Nanobody mutants against an RNF180-like ubiquitin ligase

Our target was the E3 ubiquitin-protein ligase RNF180-like from Proctotrupomorpha.

Here is the target sequence: MPAKITEIKCKRCRNLLFTEEVSPSLTAHGQVIGAGARNTKCNSDVQEDCLYLAEDNMPDWIHEVVDRENWIRGKLYCPLCHARIGSFDFVSPKKCNCGEYVPPPIRITYSKVDTPHR

And here is the starting nanobody, numbered sequentially along its chain: DVQLVESGGGLVQPGGSLRLSCAASGFTFSRYDMGWFRQAPGKEREFIGTIDYSGGRTWYAVSEKGRFTISRDNSKNTLYLQMNSLRPEDTAVYYCARHPSNYRSKDKPYWGQGTLVTVSS

Predicted starting complex, target first:
């Protein structure tokens, strides 16, 4: 069967930022969005404003930014139009509101991208 | 080789109109979304607008206020930018860009070399 590719695009200029085949979109609890998984440890405080990416699967352009910032923290901008799309933090990550999880280190703001998940 | 060659730039008076072209080669033009950008001296590159692969949908930056129109002719492998009611603030180098396709998730945007538009009395 042909692989289904889900694209995440910059809301401003429609530049392709990544595909979920390569870089799965995750919840704040590290679960693949749309996979039907539920987080029984966190009652209601899912980070609804962001999707997350793991360091193991980050798009190459994000990896380049993370390398340049020495894997500390930084802001993410669309490579084409420079709109702010997110951020990353490897050294002082905010825990989930439930206190049980540390979200994946790369955060993409839903309002800055076009995604089938919202 | 992918090539994007902008043309049609030049000197124009305020209030005038200008049509820029972007000739594409080295790829299947009708499979790619395309965009226009500009960069004024001493400023960051500015998004103007995007047109989808078929020409059926367009997206424009709010700052252009409806003065610019993007179109494409897939039979001629050419992208267009129609600029009306030009102002001195529109003076910039104008670039076309090819968006990544959904077949290459690691693909980078590809840029043309630019064409200069000067709006001056």
């Amino acid at each position: 069967m042909p692989a289904k590719i889900t694209e995440i695009k910059c809301k401003r200029c429609r530049n392709l930022l990544f595909t979920e085949e390569v870089s799965p979109s995750l919840t704040a609890h590290g679960q693949v969005i749309g996979a039907g998984a539920r987080n029984t440890k966190c009652n209601s405080d899912v980070q609804e404003d962001c999707l997350y990416l793991a360091e193991d699967n980050m798009p190459d352009w994000i990896h380049e930014v993370v390398d340049r910032e020495n894997w500390i923290r930084g802001k993410l901008y669309c490579p084409l139009c420079h709109a702010r799309i997110g951020s990353f933090d490897f050294v002082s990550p905010k825990k989930c509101n439930c206190g049980e999880y540390v979200p994946p280190p790369i955060r993409i703001t839903y309002s800055k991208v076009d995604t089938p998940h919202r | 080789d992918v090539q994007l060659v902008e043309s049609g730039g030049g000197l124009v008076q305020p209030g005038g109109s200008l049509r820029l072209s972007c000739a594409a080669s080295g790829f299947t033009f009708s499979r790619y979304d395309m965009g226009w950008f500009r960069q004024a001296p001493g400023k960051e590159r500015e998004f103007i607008g995007t047109i989808d692969y078929s020409g059926g949908r367009t997206w424009y930056a709010v700052s252009e206020k409806g003065r610019f129109t993007i179109s494409r002719d897939n039979s001629k492998n050419t992208l267009y930018l129609q600029m009306n009611s030009l102002r001195p603030e529109d003076t910039a180098v104008y670039y076309c860009a090819r968006h990544p396709s959904n077949y290459r998730s690691k693909d980078k945007p590809y840029w043309g070399q630019g064409t200069l538009v000067t709006v001056s009395s």

Every structure and effect I describe came from computation, and none was measured by experiment.

Let's begin with H99N, in the binder's CDR3 loop, where the histidine rested against the target's N15 and L80. Where this mutation was made, predicted affinity slipped. The mutant had no reliable bound pose, so I can only suggest that asparagine was too small and polar to replace the ring. The starting design remained the current lead.

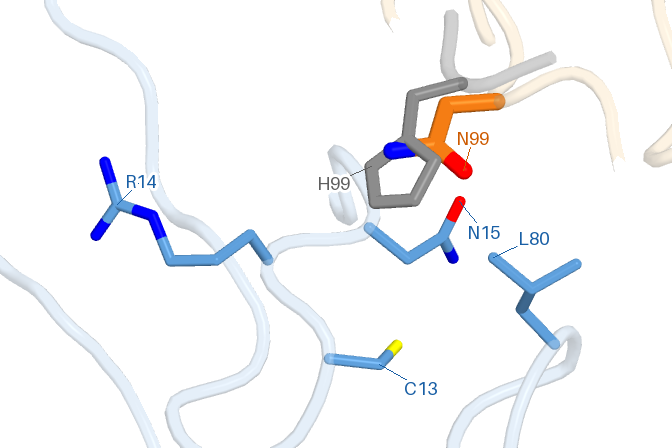
Here is H99N, with the old side chain gray, the new one orange, and target residues C13, R14, N15 and L80 blue. These views use one predicted model apiece and draw its polar contacts as dashes; only those that persist from model to model count as bonds in the text.

Over in CDR2, the binder's R57 had no consistent partner on the target. What was modeled here was R57G, and it appeared to impair binding. The mutant could not be placed with confidence, and no lost contact explained the result. Perhaps glycine made the loop too flexible.

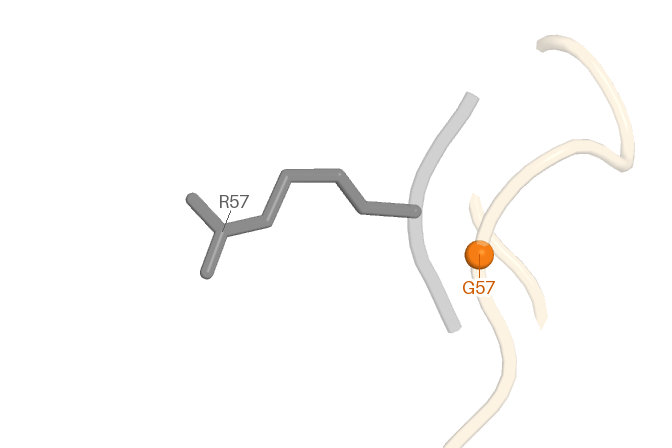
This is R57G, with no target residue near enough to draw.

Back in CDR3, P100H replaced a proline that only grazed the target's N15 and L16. Think of it as a neutral mutation for predicted binding. The histidine made a backbone hydrogen bond to N15, and the binder's Y103 settled against the target's P59, but these additions brought no clear gain. The current lead stayed as it was.

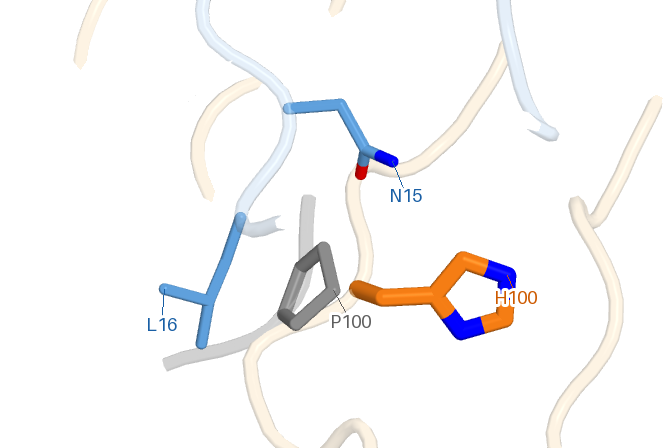
P100H is shown beside target residues N15 and L16.

P100M put methionine in place of that same lightly touching proline. With this mutation, the modeled binder appeared to hold the target far more tightly. M100 also made the backbone hydrogen bond to the target's N15, and it packed against N15, W61 and P79. Since histidine had gained that bond without benefit, the likely difference was a flexible, nonpolar side chain reaching the tryptophan and proline. This mutant became the current lead.

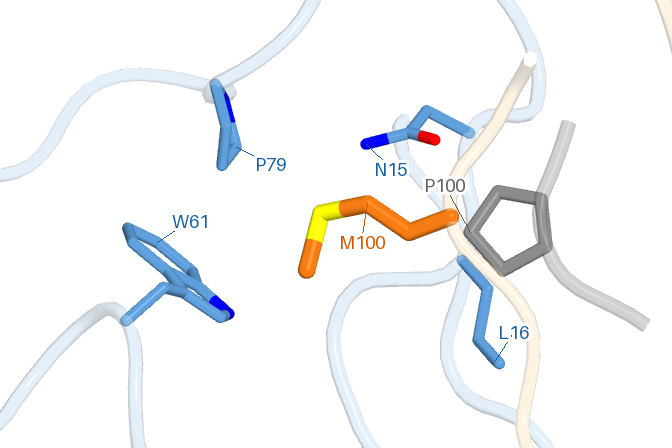
P100M appears with target residues N15, L16, W61 and P79.

On that background came R98L, at the base of CDR3, where the arginine just brushed the target's L80. Where leucine went in, predicted affinity fell steeply. No trustworthy pose emerged. So light a contact hardly explained the loss, and I suspect the arginine helped support the loop's shape.

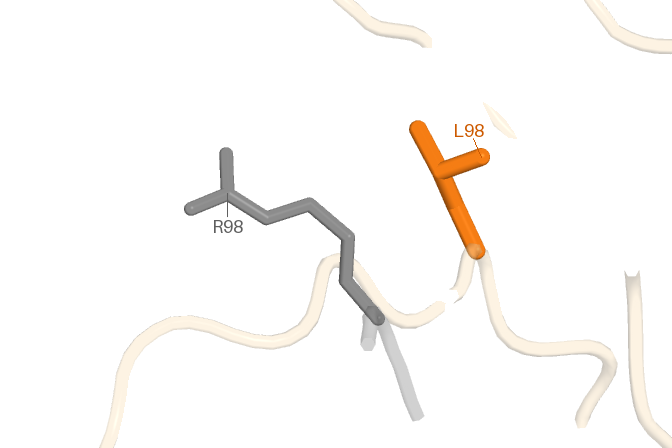
This view of R98L has no target residue within drawing range.

The next mutant paired T50L in CDR2 with P109W in CDR3. T50 had hydrogen-bonded to the backbone of the target's C13, while P109 lay against the target's P79 and L80. The pair was modeled together, and it appeared to impair binding severely, leaving no dependable pose. Leucine lacks threonine's hydroxyl, and tryptophan is much bulkier than proline, so either could have been responsible.

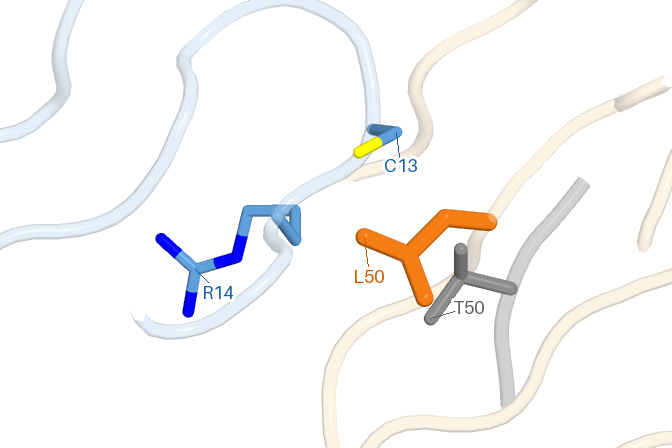
Of the two mutations, T50L is shown, with target residues C13 and R14.

Now take K108R, at a CDR3 lysine that had no stable contact with the target. Think of this one as an upgrade to predicted binding. The arginine packed against the target's D60 and W61 and formed a salt bridge with E64, all in a helical stretch. Both side chains are positive, so the advantage probably lay in arginine's longer reach and broad, flat tip. K108R joined P100M in the current lead.

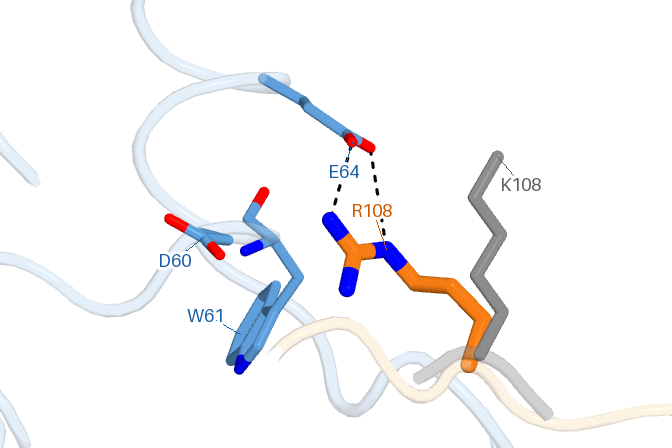
K108R is drawn with target residues D60, W61 and E64.

W59D changed a CDR2 tryptophan that lay against the target's R14. With aspartate there, the binder was predicted to bind far less tightly. D59 hardly reached R14, and the binder's R57 now sat near that like-charged arginine. The binder's T50 gained packing on the target's C13, while its R108 lost packing on the target's W61. Apparently an opposite charge was no substitute for a broad aromatic face alongside R14.

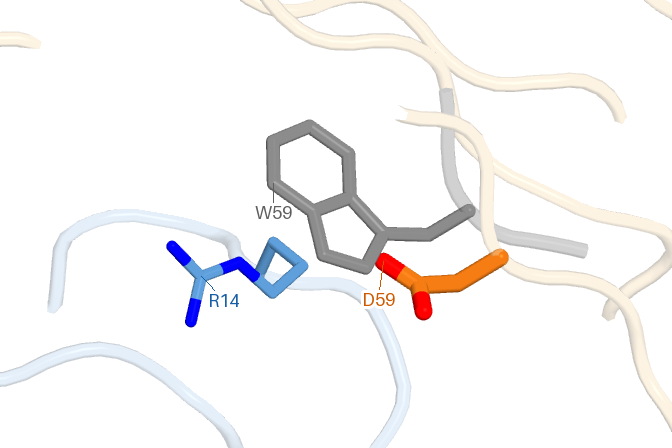
Here is W59D next to the target's R14.

D33E and P109L were tried together. In CDR1, D33 had formed a salt bridge with the target's K9, and the binder's P109 had sat against the target's P79 and L80. Where both mutations were made, computed affinity dropped sharply, and the bound arrangement was uncertain. Glutamate kept the charge but may have been too long, or the loop may have needed proline's rigidity. This mutant could not separate the two.

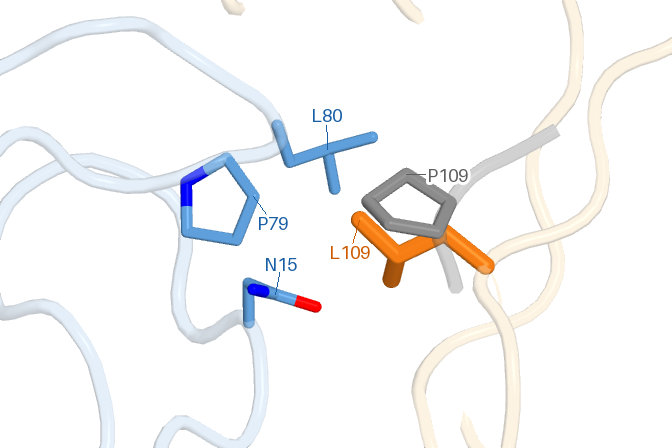
This view shows P109L with target residues N15, P79 and L80.

In the current lead, K106 of CDR3 leaned on the target's D60. What was modeled in this case was K106Y, and it appeared to weaken binding. The tyrosine found no lasting contact. A plausible reading is that a positive side chain suited this acidic neighborhood better than a neutral ring.

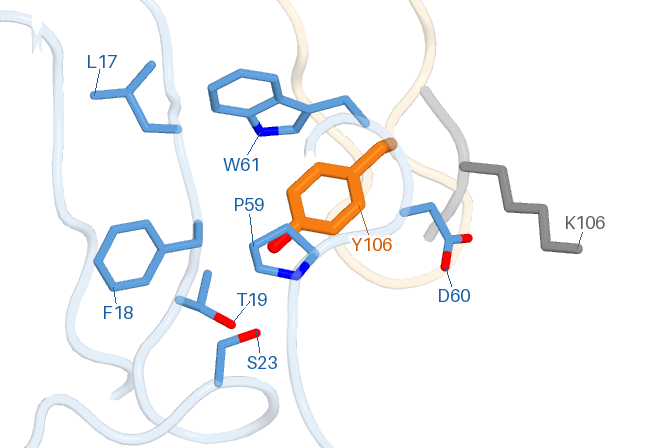
K106Y is shown among target residues including L17, F18, T19, D60 and W61.

Next door in CDR3, R104N and S105R came as a pair. R104 had made no regular contact with the target, and S105 had only skimmed the target's D60. Think of the pair as an upgrade to modeled binding. N104 still had no steady partner, but R105 packed against the target's V22 and formed a salt bridge with D60, while the binder's K106 gave up its packing there. The contacts pointed toward R105, though neither mutation was tested alone. Both entered the current lead.

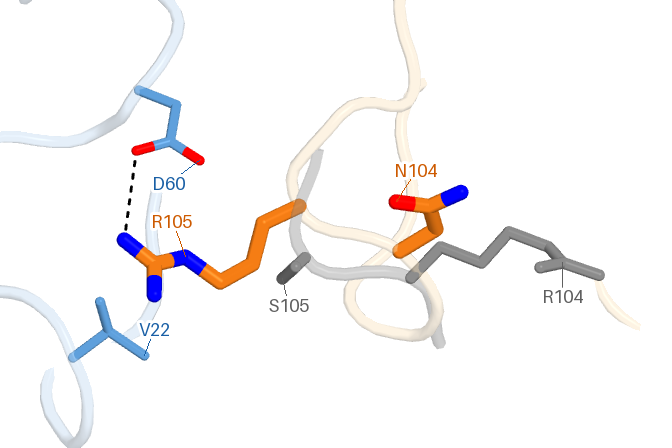
S105R and R104N appear with target residues V22 and D60.

R108K then put lysine back where the binder's arginine had been touching the target's W61 and pairing with E64. With this mutation, the modeled binder appeared to bind less tightly. Lysine held neither contact, which supported the idea that arginine's shape mattered beyond its charge. R108 was kept.

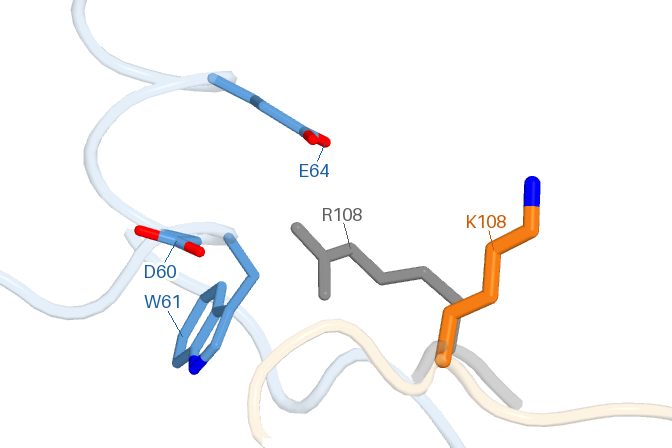
Here is R108K with target residues D60, W61 and E64.

Another CDR3 mutant combined R105D with P109G. The arginine had engaged the target's V22 and D60, and the proline had engaged P79 and L80. Where these mutations were made, predicted affinity plunged. Neither new residue kept a steady contact, and the binder's M100 came away from P79. Aspartate may have been repelled by D60, and glycine may have slackened the loop, but their shares of the loss remained unknown.

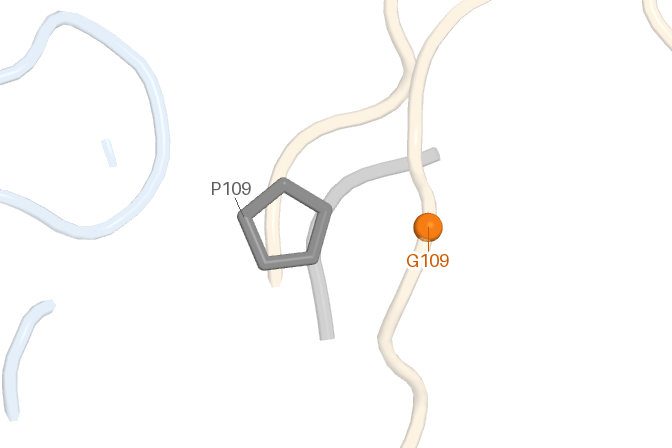
P109G is shown with the old binder laid onto the new pose and no target residue close enough to draw.

We returned to the binder's W59, the ring lying against the target's R14. This time W59N was modeled, and it appeared to impair binding. Asparagine still packed against R14. As with aspartate, the binder's T50 packed on the target's C13, and the binder's R57 came near the positive R14. The retained contact may explain why this loss was milder than aspartate's, although the two were made on different leads.

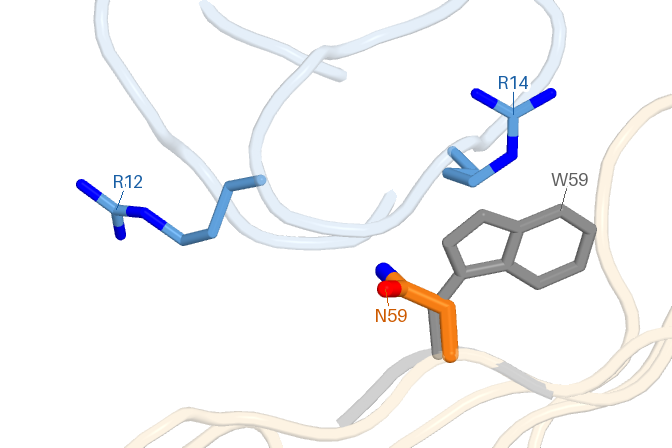
W59N is drawn with target residues R12 and R14.

T50P and S101T changed two binder residues, one hydrogen-bonded to the backbone of the target's C13 and the other, in CDR3, just touching the target's L16. Think of them together as a major downgrade to predicted binding. P50 packed against C13 and R14 without the hydrogen bond, and T101 still only grazed L16. The binder's W59 also lost its hold on R14, and its N102 lost a hydrogen bond to the target's E7. The damage seemed to spread to neighboring contacts in both loops.

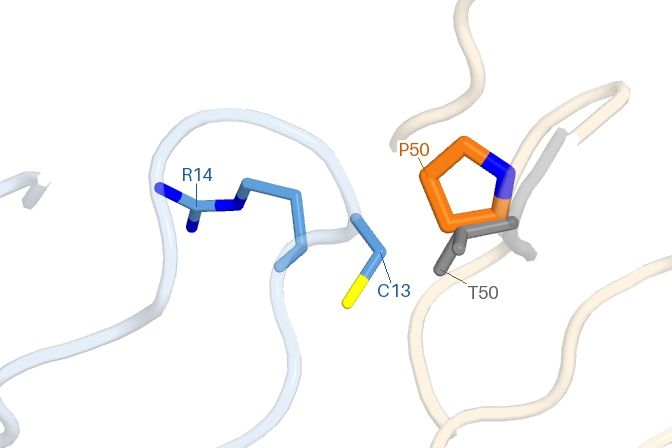
This view shows T50P with target residues C13 and R14.

S101K and N102H replaced that same serine beside the target's L16 and the asparagine bonded to the target's E7. With both, the binder was predicted to bind much less tightly. K101 brushed L16, while H102 only skimmed the target's L16 and T19 and made no bond to E7. Farther along, the binder's R108 lost both W61 and E64 on the target, suggesting that one or both larger side chains had shifted CDR3.

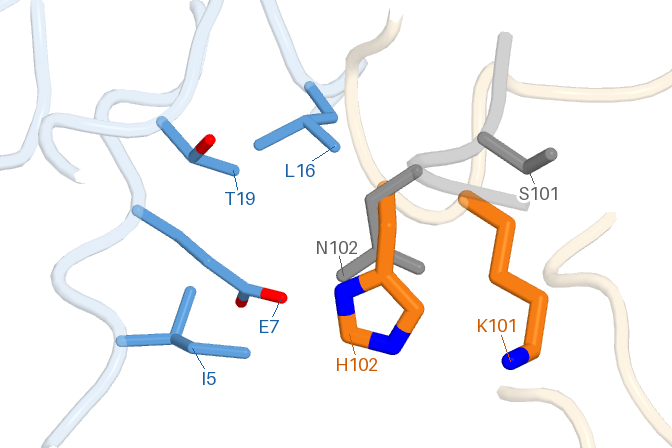
N102H and S101K appear with target residues I5, E7, L16 and T19.

Then came M100T with R105L. The binder's methionine had contacted the target's N15, W61 and P79, and its arginine had contacted V22 and D60. Where the two were replaced, computed affinity slipped. T100 kept the backbone hydrogen bond to N15 but packed against the target's L16 instead, and L105 lay against the target's L16, T19 and V22. This new packing presumably fell short of replacing the methionine's reach and the arginine's salt bridge.

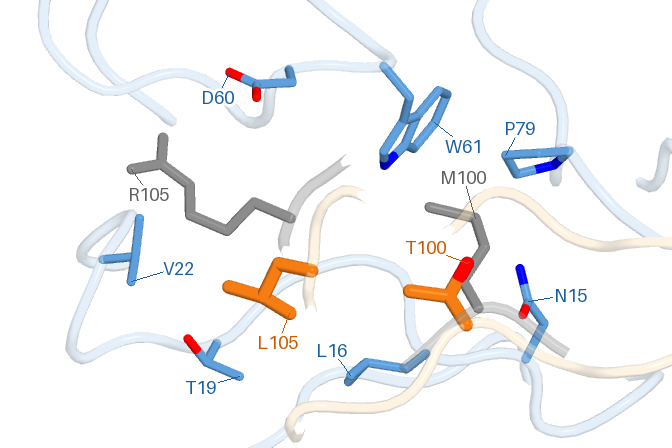
M100T and R105L are shown with target residues N15, L16, T19, V22, D60, W61 and P79.

T50D and R98F altered the binder's threonine that bonded to the backbone of the target's C13 and its arginine at the edge of the target's L80. This combination was modeled, and it appeared to impair binding greatly. There was no convincing pose to interpret. Changing R98 alone had already been costly, so its loss may have contributed, and a charge beside the target's backbone could have added to the trouble.

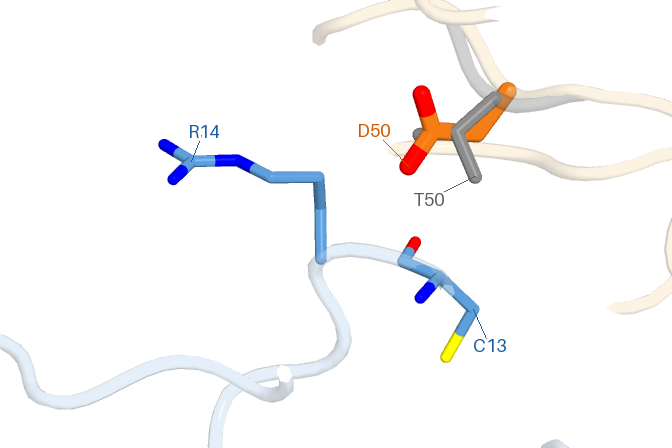
T50D is shown with target residues C13 and R14, the mutant laid onto the earlier design's pose.

S101H changed only the CDR3 serine that grazed the target's L16. Think of it as a large downgrade to predicted binding. Histidine touched L16 just as lightly, but the binder's N102 lost its hydrogen bond to the target's E7. That bond disappeared in every mutant that enlarged residue 101, and here no second mutation could take the blame. I would infer that a small serine let its neighbor sit in position.

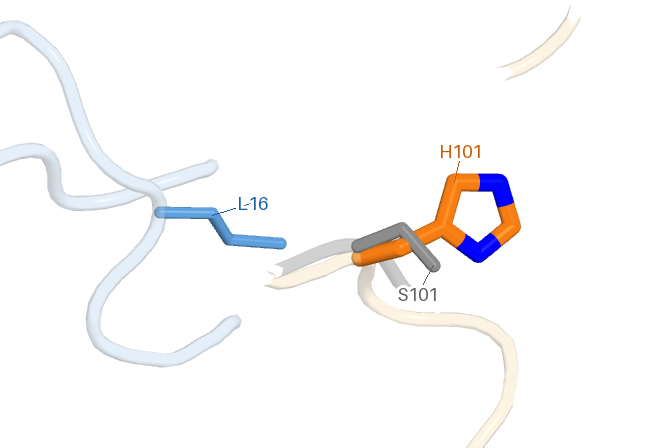
Here is S101H beside the target's L16.

The best design overall therefore carried P100M, R104N, S105R and K108R. Its interface was modeled with confidence, and its predicted binding was far better than that of the start.

Here is its sequence: DVQLVESGGGLVQPGGSLRLSCAASGFTFSRYDMGWFRQAPGKEREFIGTIDYSGGRTWYAVSEKGRFTISRDNSKNTLYLQMNSLRPEDTAVYYCARHMSNYNRKDRPYWGQGTLVTVSS

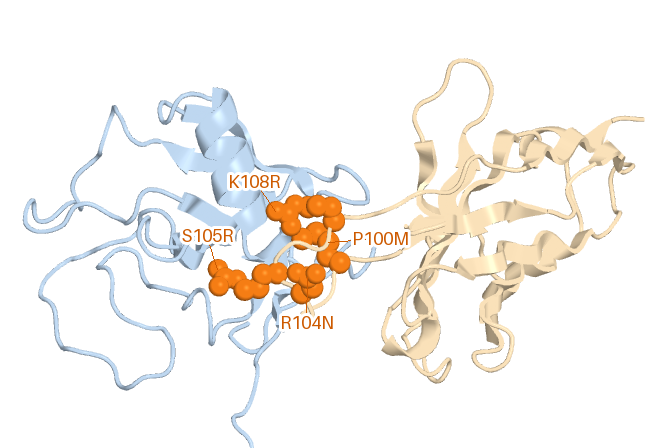
This is the whole final complex, with the target pale blue, the binder pale orange, and the side chains that differ from the start as orange spheres.

So what did this target want from a binder? Around its P79, L80 and C81, the predictions favored nonpolar and ring-shaped side chains, supplied by the binder's F37, H99, P109 and W111, with methionine at 100 reaching across to the target's W61. Along the target's loop from R12 to R14, they favored a broad aromatic at binder position 59, with F47 packing nearby and T50 hydrogen-bonding to the target's backbone. Facing the target's acidic D60 and E64, they favored positive side chains at binder positions 105, 106 and 108, specifically arginine at 108. The binder's D33 and N102 supplied polar partners for the target's K9 and E7.

The predictions argued against small polar replacements for the binder's W59 or H99, against removing those positive charges, and against enlarging S101. Mutants at binder positions 33, 50, 102 and 109 also fared badly, though always with a second mutation present. And the predictions favored leaving the binder's R57 and R98 in place, even though they made little or no contact with the target.